# Designing an antibody Fv against ClpS

The target is the ATP-dependent Clp protease adapter protein ClpS from Campylobacterota.

Target sequence: MPTKTVVENDVEIIMPKLYKVMLLNDDYTTFDFVIEILKTVFHKNEEEAINITLKVDREGSAAVGVYPYEIAQVKIEKTHTLARQAGYPLRAVMEEV

Starting heavy chain (HC) and light chain (LC) variable domains, each numbered sequentially: VH: QVQLQESGPGLVKPSETLSLTCTVSGFSIEKYHWHWVRQAPGKGLEWLGVIRFYRKNLYNTPFTSRLTISVDTSKNQFSLKLSSVTAADTAVYYCARQDGVTLGHWGQGTLVTVSS VL: EIVLTQSPDFQSVTPKEKVTITCRASQSVGDNLHWYQQKPDQSPKLLIKHASTLESGIPSRFSGSGSGTDFTLTINSLEAEDAATYYCQQDKNGKATFGQGTKLEIK

Structure prediction before any mutation:
Amino acid sequence: MPTKTVVENDVEIIMPKLYKVMLLNDDYTTFDFVIEILKTVFHKNEEEAINITLKVDREGSAAVGVYPYEIAQVKIEKTHTLARQAGYPLRAVMEEV
Amino acid sequence: QVQLQESGPGLVKPSETLSLTCTVSGFSIEKYHWHWVRQAPGKGLEWLGVIRFYRKNLYNTPFTSRLTISVDTSKNQFSLKLSSVTAADTAVYYCARQDGVTLGHWGQGTLVTVSS
Amino acid sequence: EIVLTQSPDFQSVTPKEKVTITCRASQSVGDNLHWYQQKPDQSPKLLIKHASTLESGIPSRFSGSGSGTDFTLTINSLEAEDAATYYCQQDKNGKATFGQGTKLEIK
Repeated sequence: MPTKTVVENDVEIIMPKLYKVMLLNDDYTTFDFVIEILKTVFHKNEEEAINITLKVDREGSAAVGVYPYEIAQVKIEKTHTLARQAGYPLRAVMEEV
Repeated sequence: QVQLQESGPGLVKPSETLSLTCTVSGFSIEKYHWHWVRQAPGKGLEWLGVIRFYRKNLYNTPFTSRLTISVDTSKNQFSLKLSSVTAADTAVYYCARQDGVTLGHWGQGTLVTVSS
Repeated sequence: EIVLTQSPDFQSVTPKEKVTITCRASQSVGDNLHWYQQKPDQSPKLLIKHASTLESGIPSRFSGSGSGTDFTLTINSLEAEDAATYYCQQDKNGKATFGQGTKLEIK
């Protein structure tokens, strides 16, 4: 006796892993440079950029955005490229959310 | 044009305050960190300190009680005051701009003699 | 409190010879070590940054190497104008420290 079972597939939305990008404090990179990175690479407005920069100085690091791995990696590489071109040791890192 | 020039008295009496000014031209003083370095006659370079906009100044440890570095943004100048000087403070005093993490631009230096 | 000790304090050298100057840090500075040249009655001039990166405009006969605590400045074929005093400088923790200097003279 066949029984037709209607199974609605629960579509599990598989979200990509996300990564929080952090800027790390150092004693050399100027506030103006950090602000410019936040505006140009991370698309912050000036008020956001200033607030994040102050947080990096006060707390040693601050989150600047959450992205899929490939995007986070590109933004980190661009940050490092621009910083090294200007002679600064500014570092960005990522951690899995 | 070279853009850093030290100025101030070349002679200072013992126990008084040595005061020097570095005039910066061609650059916005607020966009960089600025250093003072000195050199006693026949001796090596001695770092004194750095002014950092929007952050605390850093000073070489032996000088923390006697040294103040300040800035006047309206004149694009930064200054050094060293109190209670002795003959040991006789030196050529240089100002320098930090380019990245290194001292890439230097003034010509000014000799300050501490003598009665 | 990072102390930089240079060796030698003084060296008399023959033109065209290879010259090696060392700098030892009392604790690791990574690659945060830089080299300056100072000719008599002149301001210091940056030669090498980050242990091994040659500053723009500096002749290629100058090179640097090392990391951590042991660093070397090399002049591969000494010229007369290289007679000067050489300083290493670290910048760890935002505070600079200079070595005591190495004076090179021409024989």

All structures and binding effects described here are computed predictions rather than measurements.

## 1. What does HC V101I + LC D31K do to the starting design?

Predicted affinity increases, and this mutant becomes the reference, the design on which further replacements are made and judged. HC Ile101 rests against target Tyr28 and Pro89 as valine does, although a main-chain hydrogen bond with target Gly87 is lost. Its extra carbon may fit these rings better. LC position 31 makes no lasting target contact with either residue, but its charge reversal could also contribute.

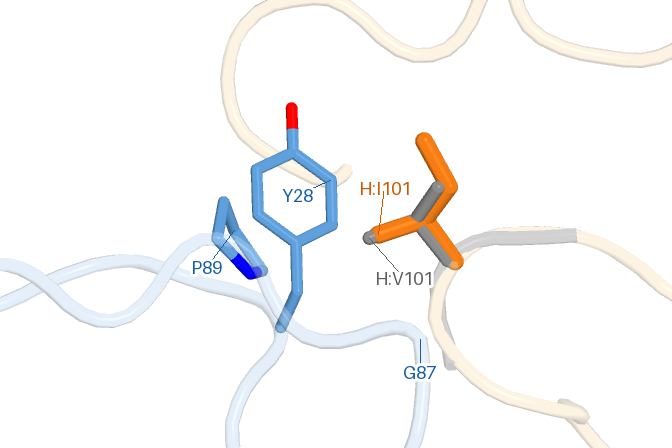
HC V101I is shown with the old side chain in gray, the new one in orange, and target Tyr28, Gly87 and Pro89 in blue. Each close-up shows one of several predicted models, with close polar atoms joined by dashes; a bond that most other predictions lack is treated as absent in the text.

## 2. How does HC R52H + LC N32F fare?

It ranks far worse, and no reliable bound structure emerges. In the reference, HC Arg52 forms a salt bridge with target Asp27, which a shorter, mostly neutral histidine is unlikely to maintain. LC Asn32 only grazes target Tyr28, and phenylalanine adds bulk there. Either replacement could be responsible.

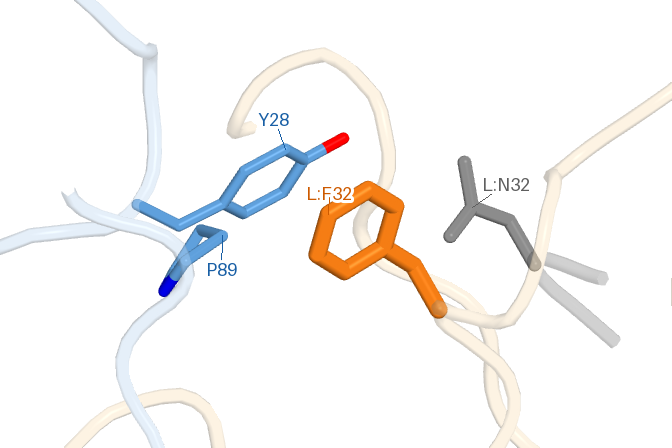
LC N32F is shown near target Tyr28 and Pro89.

## 3. What is the effect of HC E30S?

Computed binding is essentially unchanged, so the reference keeps HC Glu30. This CDR-H1 residue only brushes target Asp32, and serine makes no persistent contact. The position seems too peripheral for the lost charge to matter.

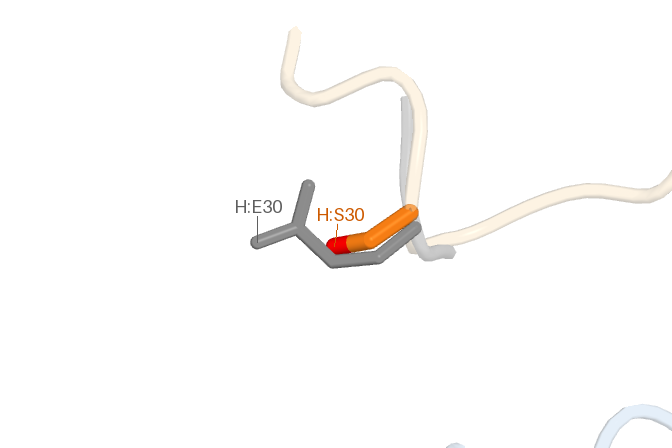
HC E30S is shown with no target residue close enough to draw.

## 4. What happens with HC R52G + LC N93S?

Predicted affinity decreases sharply, leaving the Fv without a dependable placement. Glycine removes the CDR-H2 side chain that pairs with target Asp27. LC Asn93 hydrogen-bonds to target Tyr28 through its backbone, which serine could in principle also do. Suspicion therefore falls again on the loss of HC Arg52, though neither mutant isolates it.

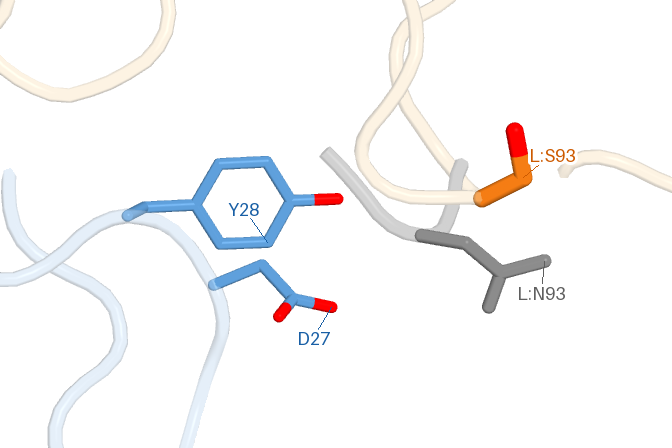
LC N93S is overlaid on the reference pose beside target Asp27 and Tyr28.

## 5. How does HC H33D + HC R55N compare with the reference?

This pair ranks far worse and yields no trustworthy complex. In the reference, HC His33 lies against target Tyr28 and Thr30. HC Arg55 hydrogen-bonds to target Asn25 and the Asp26 backbone, forms salt bridges with Asp27 and Asp57, and leans on Phe31. Adding a negative charge while removing a positive one probably suits this acidic patch poorly.

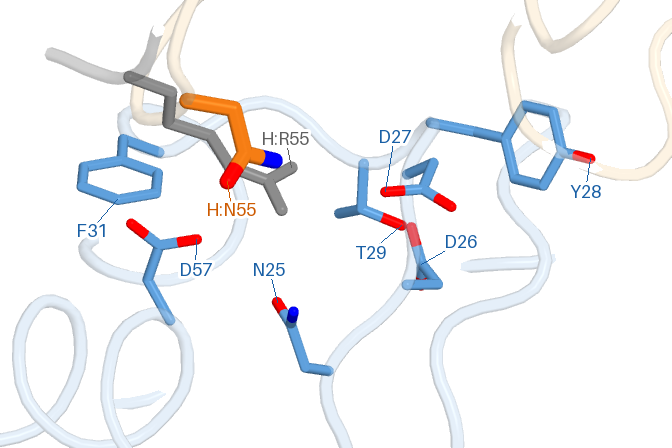
HC R55N is overlaid on the reference pose among target residues including Asn25, Asp26, Asp27 and Asp57.

## 6. What follows from HC Y54L + LC N93H?

Computed binding goes up, and both replacements enter the reference. HC Leu54 preserves the nonpolar contact with target Phe31, so an aromatic ring appears unnecessary here. LC His93 keeps the backbone hydrogen bond to target Tyr28. Meanwhile, HC Arg55 trades its salt bridge with target Asp27 for a hydrogen bond to the Thr29 backbone. That rearrangement may help, but neither replacement can be credited alone.

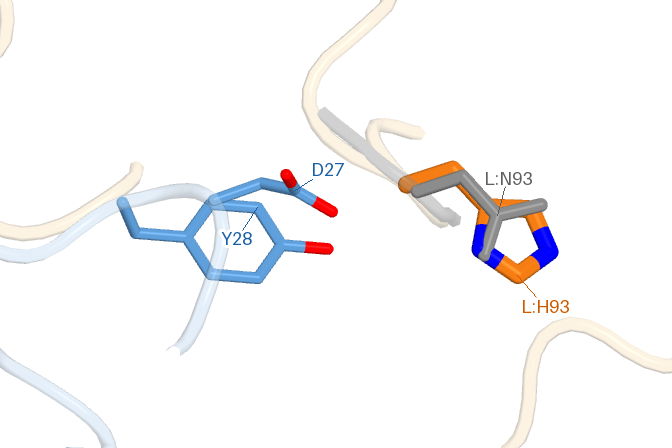
LC N93H is shown beside target Asp27 and Tyr28.

## 7. Where does HC H33S + LC D91L rank?

It ranks far worse, with no convincing binding geometry. Both original residues press against target Tyr28. HC His33 also meets target Thr30, and the LC Asp91 backbone hydrogen-bonds to the tyrosine. Serine may leave a gap on one side, or branched leucine may fit badly on the other.

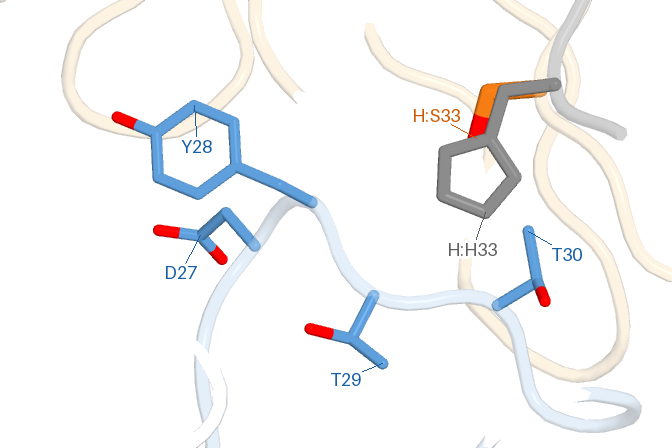
HC H33S is overlaid on the reference pose with target Asp27, Tyr28, Thr29 and Thr30.

## 8. What does HC I101A + LC G94N do?

The pair is predicted to diminish binding. HC Ala101 still touches target Tyr28 but no longer reaches Pro89. LC Asn94 settles against target Asp27 and Tyr28, which glycine only skims, while HC Arg55 loses its hydrogen bond to the target Thr29 backbone. The added contact apparently fails to offset the losses.

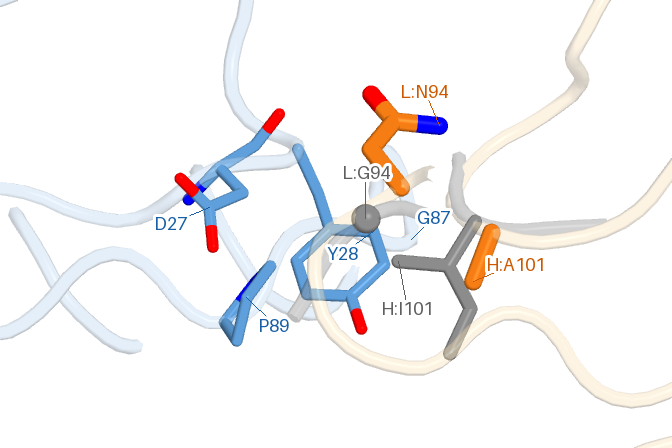
HC I101A + LC G94N is shown with target Asp27, Tyr28, Gly87 and Pro89.

## 9. How does the design respond to HC R55K + LC D91S?

Computed binding goes down steeply. HC Lys55 retains the hydrogen bond to the target Asp26 backbone and touches Phe31 and Asp57, but the bonds to Asn25 and Thr29 and the salt bridge with Asp57 disappear. Lysine's single amino group seemingly cannot reproduce the network of arginine's broad guanidinium group. LC Ser91 keeps the backbone bond to target Tyr28 but stops packing against it, which may add to the cost.

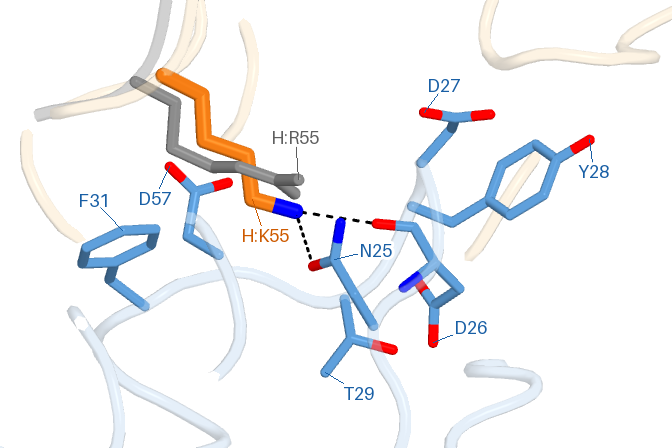
HC R55K is shown among target residues including Asn25, Asp26, Thr29, Phe31 and Asp57.

## 10. What is the result of HC R55F?

Predicted affinity decreases greatly, and the complex cannot be modelled with confidence. Phenylalanine might lie against target Phe31, but its side chain can neither donate hydrogen bonds nor pair with target Asp57. This single replacement supports the view that HC Arg55 is a polar anchor.

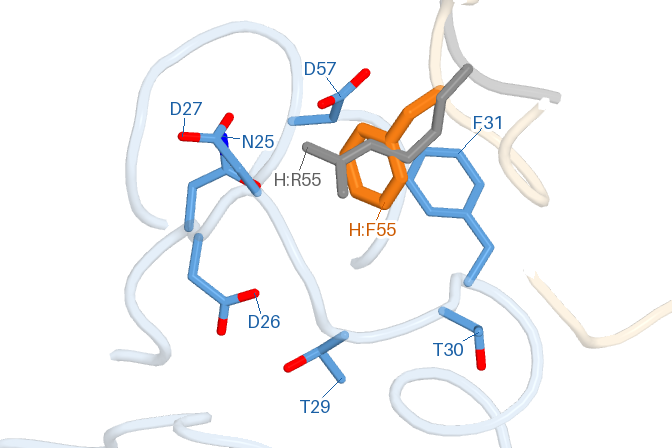
HC R55F is overlaid on the reference pose near target residues including Asn25, Phe31 and Asp57.

## 11. How does HC K31H fare?

The mutant ranks far worse. HC Lys31, in CDR-H1, makes only glancing contact with target Thr30, Asp32 and Tyr88, whereas histidine gains a hydrogen bond to Asp32. The contacts alone do not explain the drop. Losing a positive charge near an acidic surface is one possible cause.

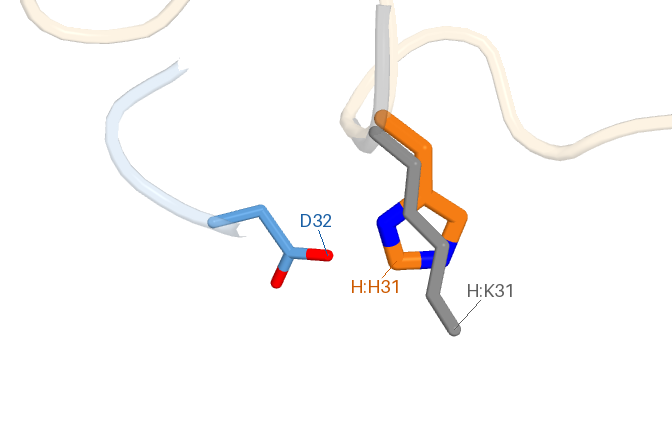
HC K31H is shown beside target Asp32.

## 12. What happens with HC Q98L?

It is predicted to diminish binding strongly. In CDR-H3, leucine makes fuller contact with target Tyr28 than glutamine does, but other interactions give way. HC His33 leaves target Thr30, HC Arg52 loses a hydrogen bond to the target Asp27 backbone, and LC His93 loses its bond to target Tyr28. Closer packing at one spot may unseat the rest of the target loop.

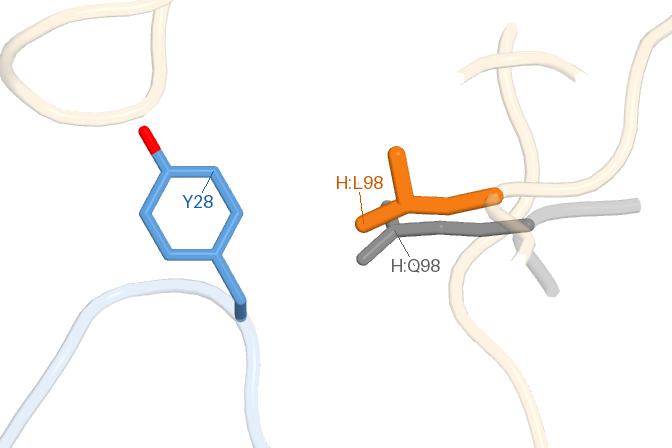
HC Q98L is shown beside target Tyr28.

## 13. What is the effect of HC K31V?

Computed binding goes down sharply, with no well-defined complex. Valine is short, branched and uncharged, so it offers neither lysine's reach nor its attraction to target Asp32. As with histidine, the missing charge may be the problem.

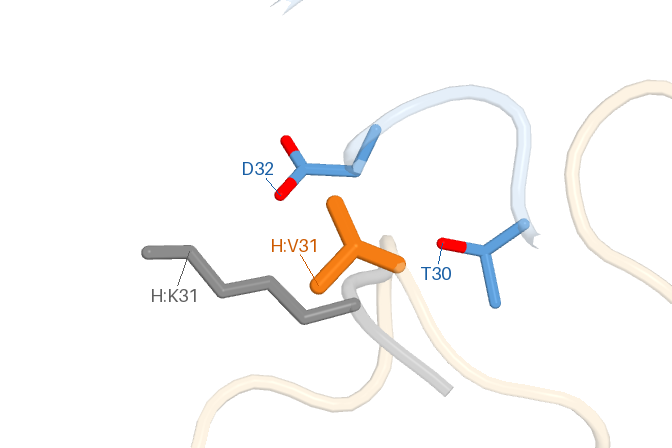
HC K31V is overlaid on the reference pose near target Thr30 and Asp32.

## 14. Where does HC K31F rank?

It too ranks far worse, and its placement on the target is uncertain. Phenylalanine supplies bulk without charge near target Asp32. Polar, aliphatic and aromatic substitutes all do poorly, suggesting that the flexible, positive HC Lys31 matters more than its light contacts imply.

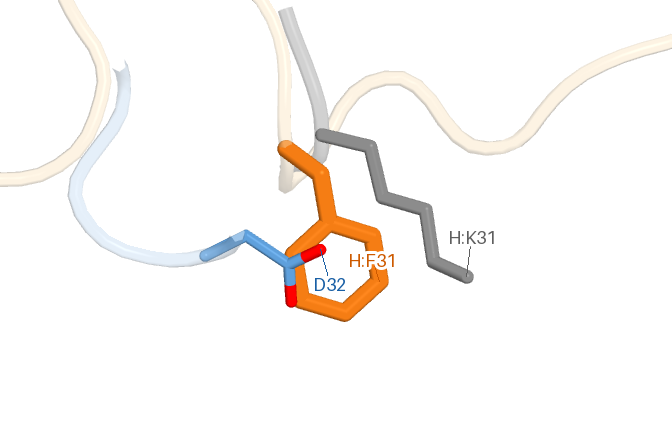
HC K31F is overlaid on the reference pose near target Asp32.

## 15. What does HC G100L do?

Predicted affinity decreases greatly, and no reliable bound arrangement is found. HC Gly100, in CDR-H3, just skims target Tyr28, Ala86, Gly87 and Tyr88. A leucine side chain probably crowds this surface, or disfavors a backbone shape that glycine allows.

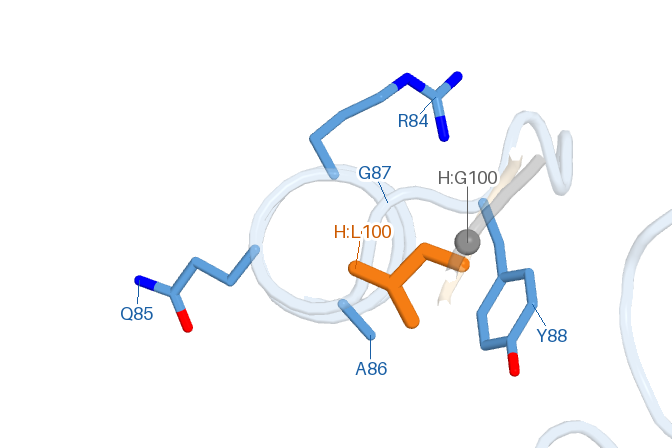
HC G100L is overlaid on the reference pose beside target Arg84 through Tyr88.

## 16. How does LC D91N compare with the reference?

This replacement is predicted to boost binding and joins the reference. LC Asn91, in CDR-L3, keeps both the packing and the backbone hydrogen bond with target Tyr28, so the contacts do not account for the gain. Asparagine has nearly the shape of aspartate without its charge, which may ease repulsion from the acidic target loop or lower the cost of burial.

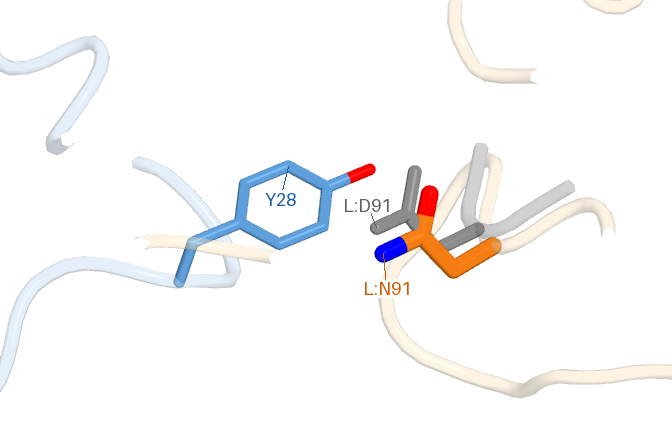
LC D91N is shown beside target Tyr28.

## 17. What follows from HC Q98Y?

The mutant ranks far worse and lacks a credible bound structure. HC Gln98 touches target Tyr28 only lightly, and a large ring may not fit there. Taken with the leucine result, this suggests that the site prefers a slender polar side chain to a wider, more hydrophobic one.

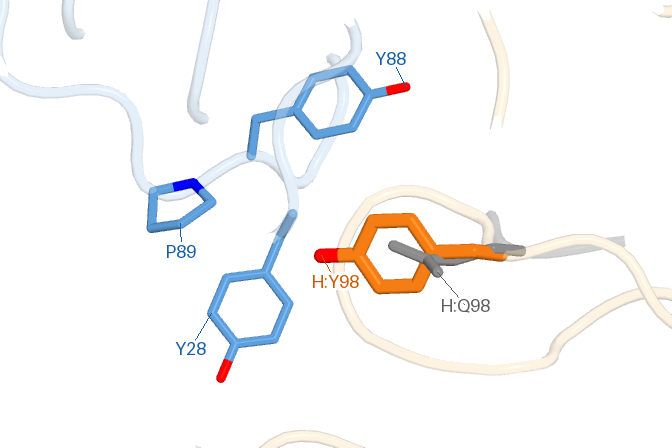
HC Q98Y is overlaid on the reference pose with target Tyr28, Tyr88 and Pro89.

## 18. How does HC G100W + LC H93A fare?

Computed binding goes down steeply, and the Fv cannot be placed reliably. Tryptophan probably collides with the target around Ala86 to Tyr88, consistent with the result for leucine at this position. LC His93 bonds to target Tyr28 through its backbone, which alanine could preserve, but that replacement may still share the cost.

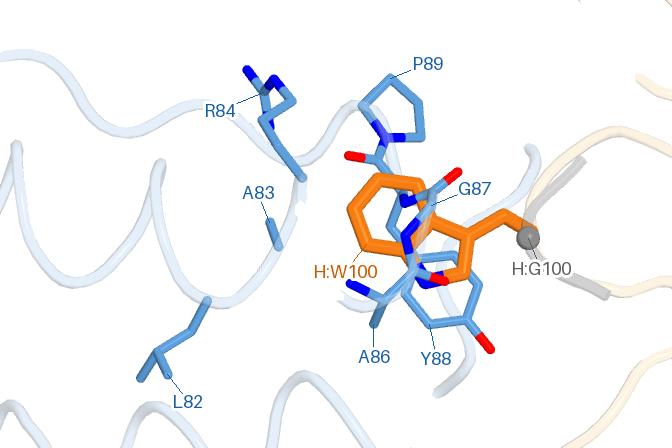
HC G100W is overlaid on the reference pose near target residues including Ala86, Gly87, Tyr88 and Pro89.

## The best design and what the predictions favor

The best design carries HC Y54L + HC V101I + LC D31K + LC D91N + LC N93H. It ranks far better than the start, and its interface is predicted with moderate confidence.

Its sequence is: VH: QVQLQESGPGLVKPSETLSLTCTVSGFSIEKYHWHWVRQAPGKGLEWLGVIRFLRKNLYNTPFTSRLTISVDTSKNQFSLKLSSVTAADTAVYYCARQDGITLGHWGQGTLVTVSS VL: EIVLTQSPDFQSVTPKEKVTITCRASQSVGKNLHWYQQKPDQSPKLLIKHASTLESGIPSRFSGSGSGTDFTLTINSLEAEDAATYYCQQNKHGKATFGQGTKLEIK

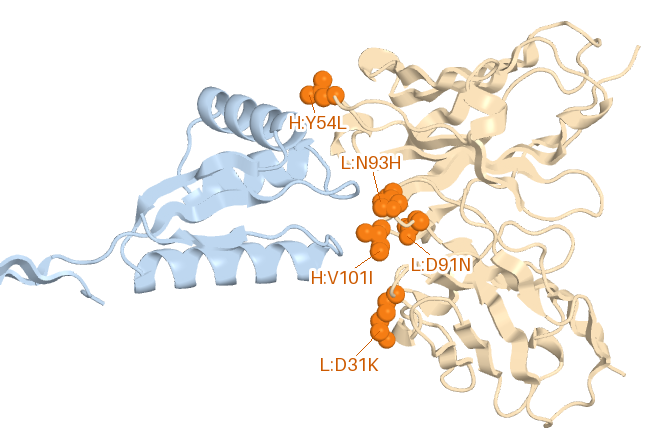
The whole complex is shown with the target in pale blue, the binder in pale orange, and side chains that differ from the start as orange spheres.

The predictions favor a binder that surrounds target Tyr28. HC His33, HC Ile101 and LC Asn91 pack against it, while the backbones of LC positions 91 and 93 supply hydrogen bonds. A neutral amide is preferred to an acid at LC 91. Sizeable aliphatic residues suit HC 101, which also reaches target Pro89, and HC 54, against target Phe31, although that evidence comes from paired replacements.

The target's acidic residues favor positive partners. HC Arg55 pairs with target Asp57 and hydrogen-bonds along the neighboring loop, HC Arg52 holds the target Asp27 backbone, and HC Lys31 forms a salt bridge with target Asp32 in the best design.

The predictions argue against removing these charges, adding bulk at HC Gly100, or putting wider, more hydrophobic residues in place of HC Gln98. On this target, a position with little direct contact is not necessarily free to change.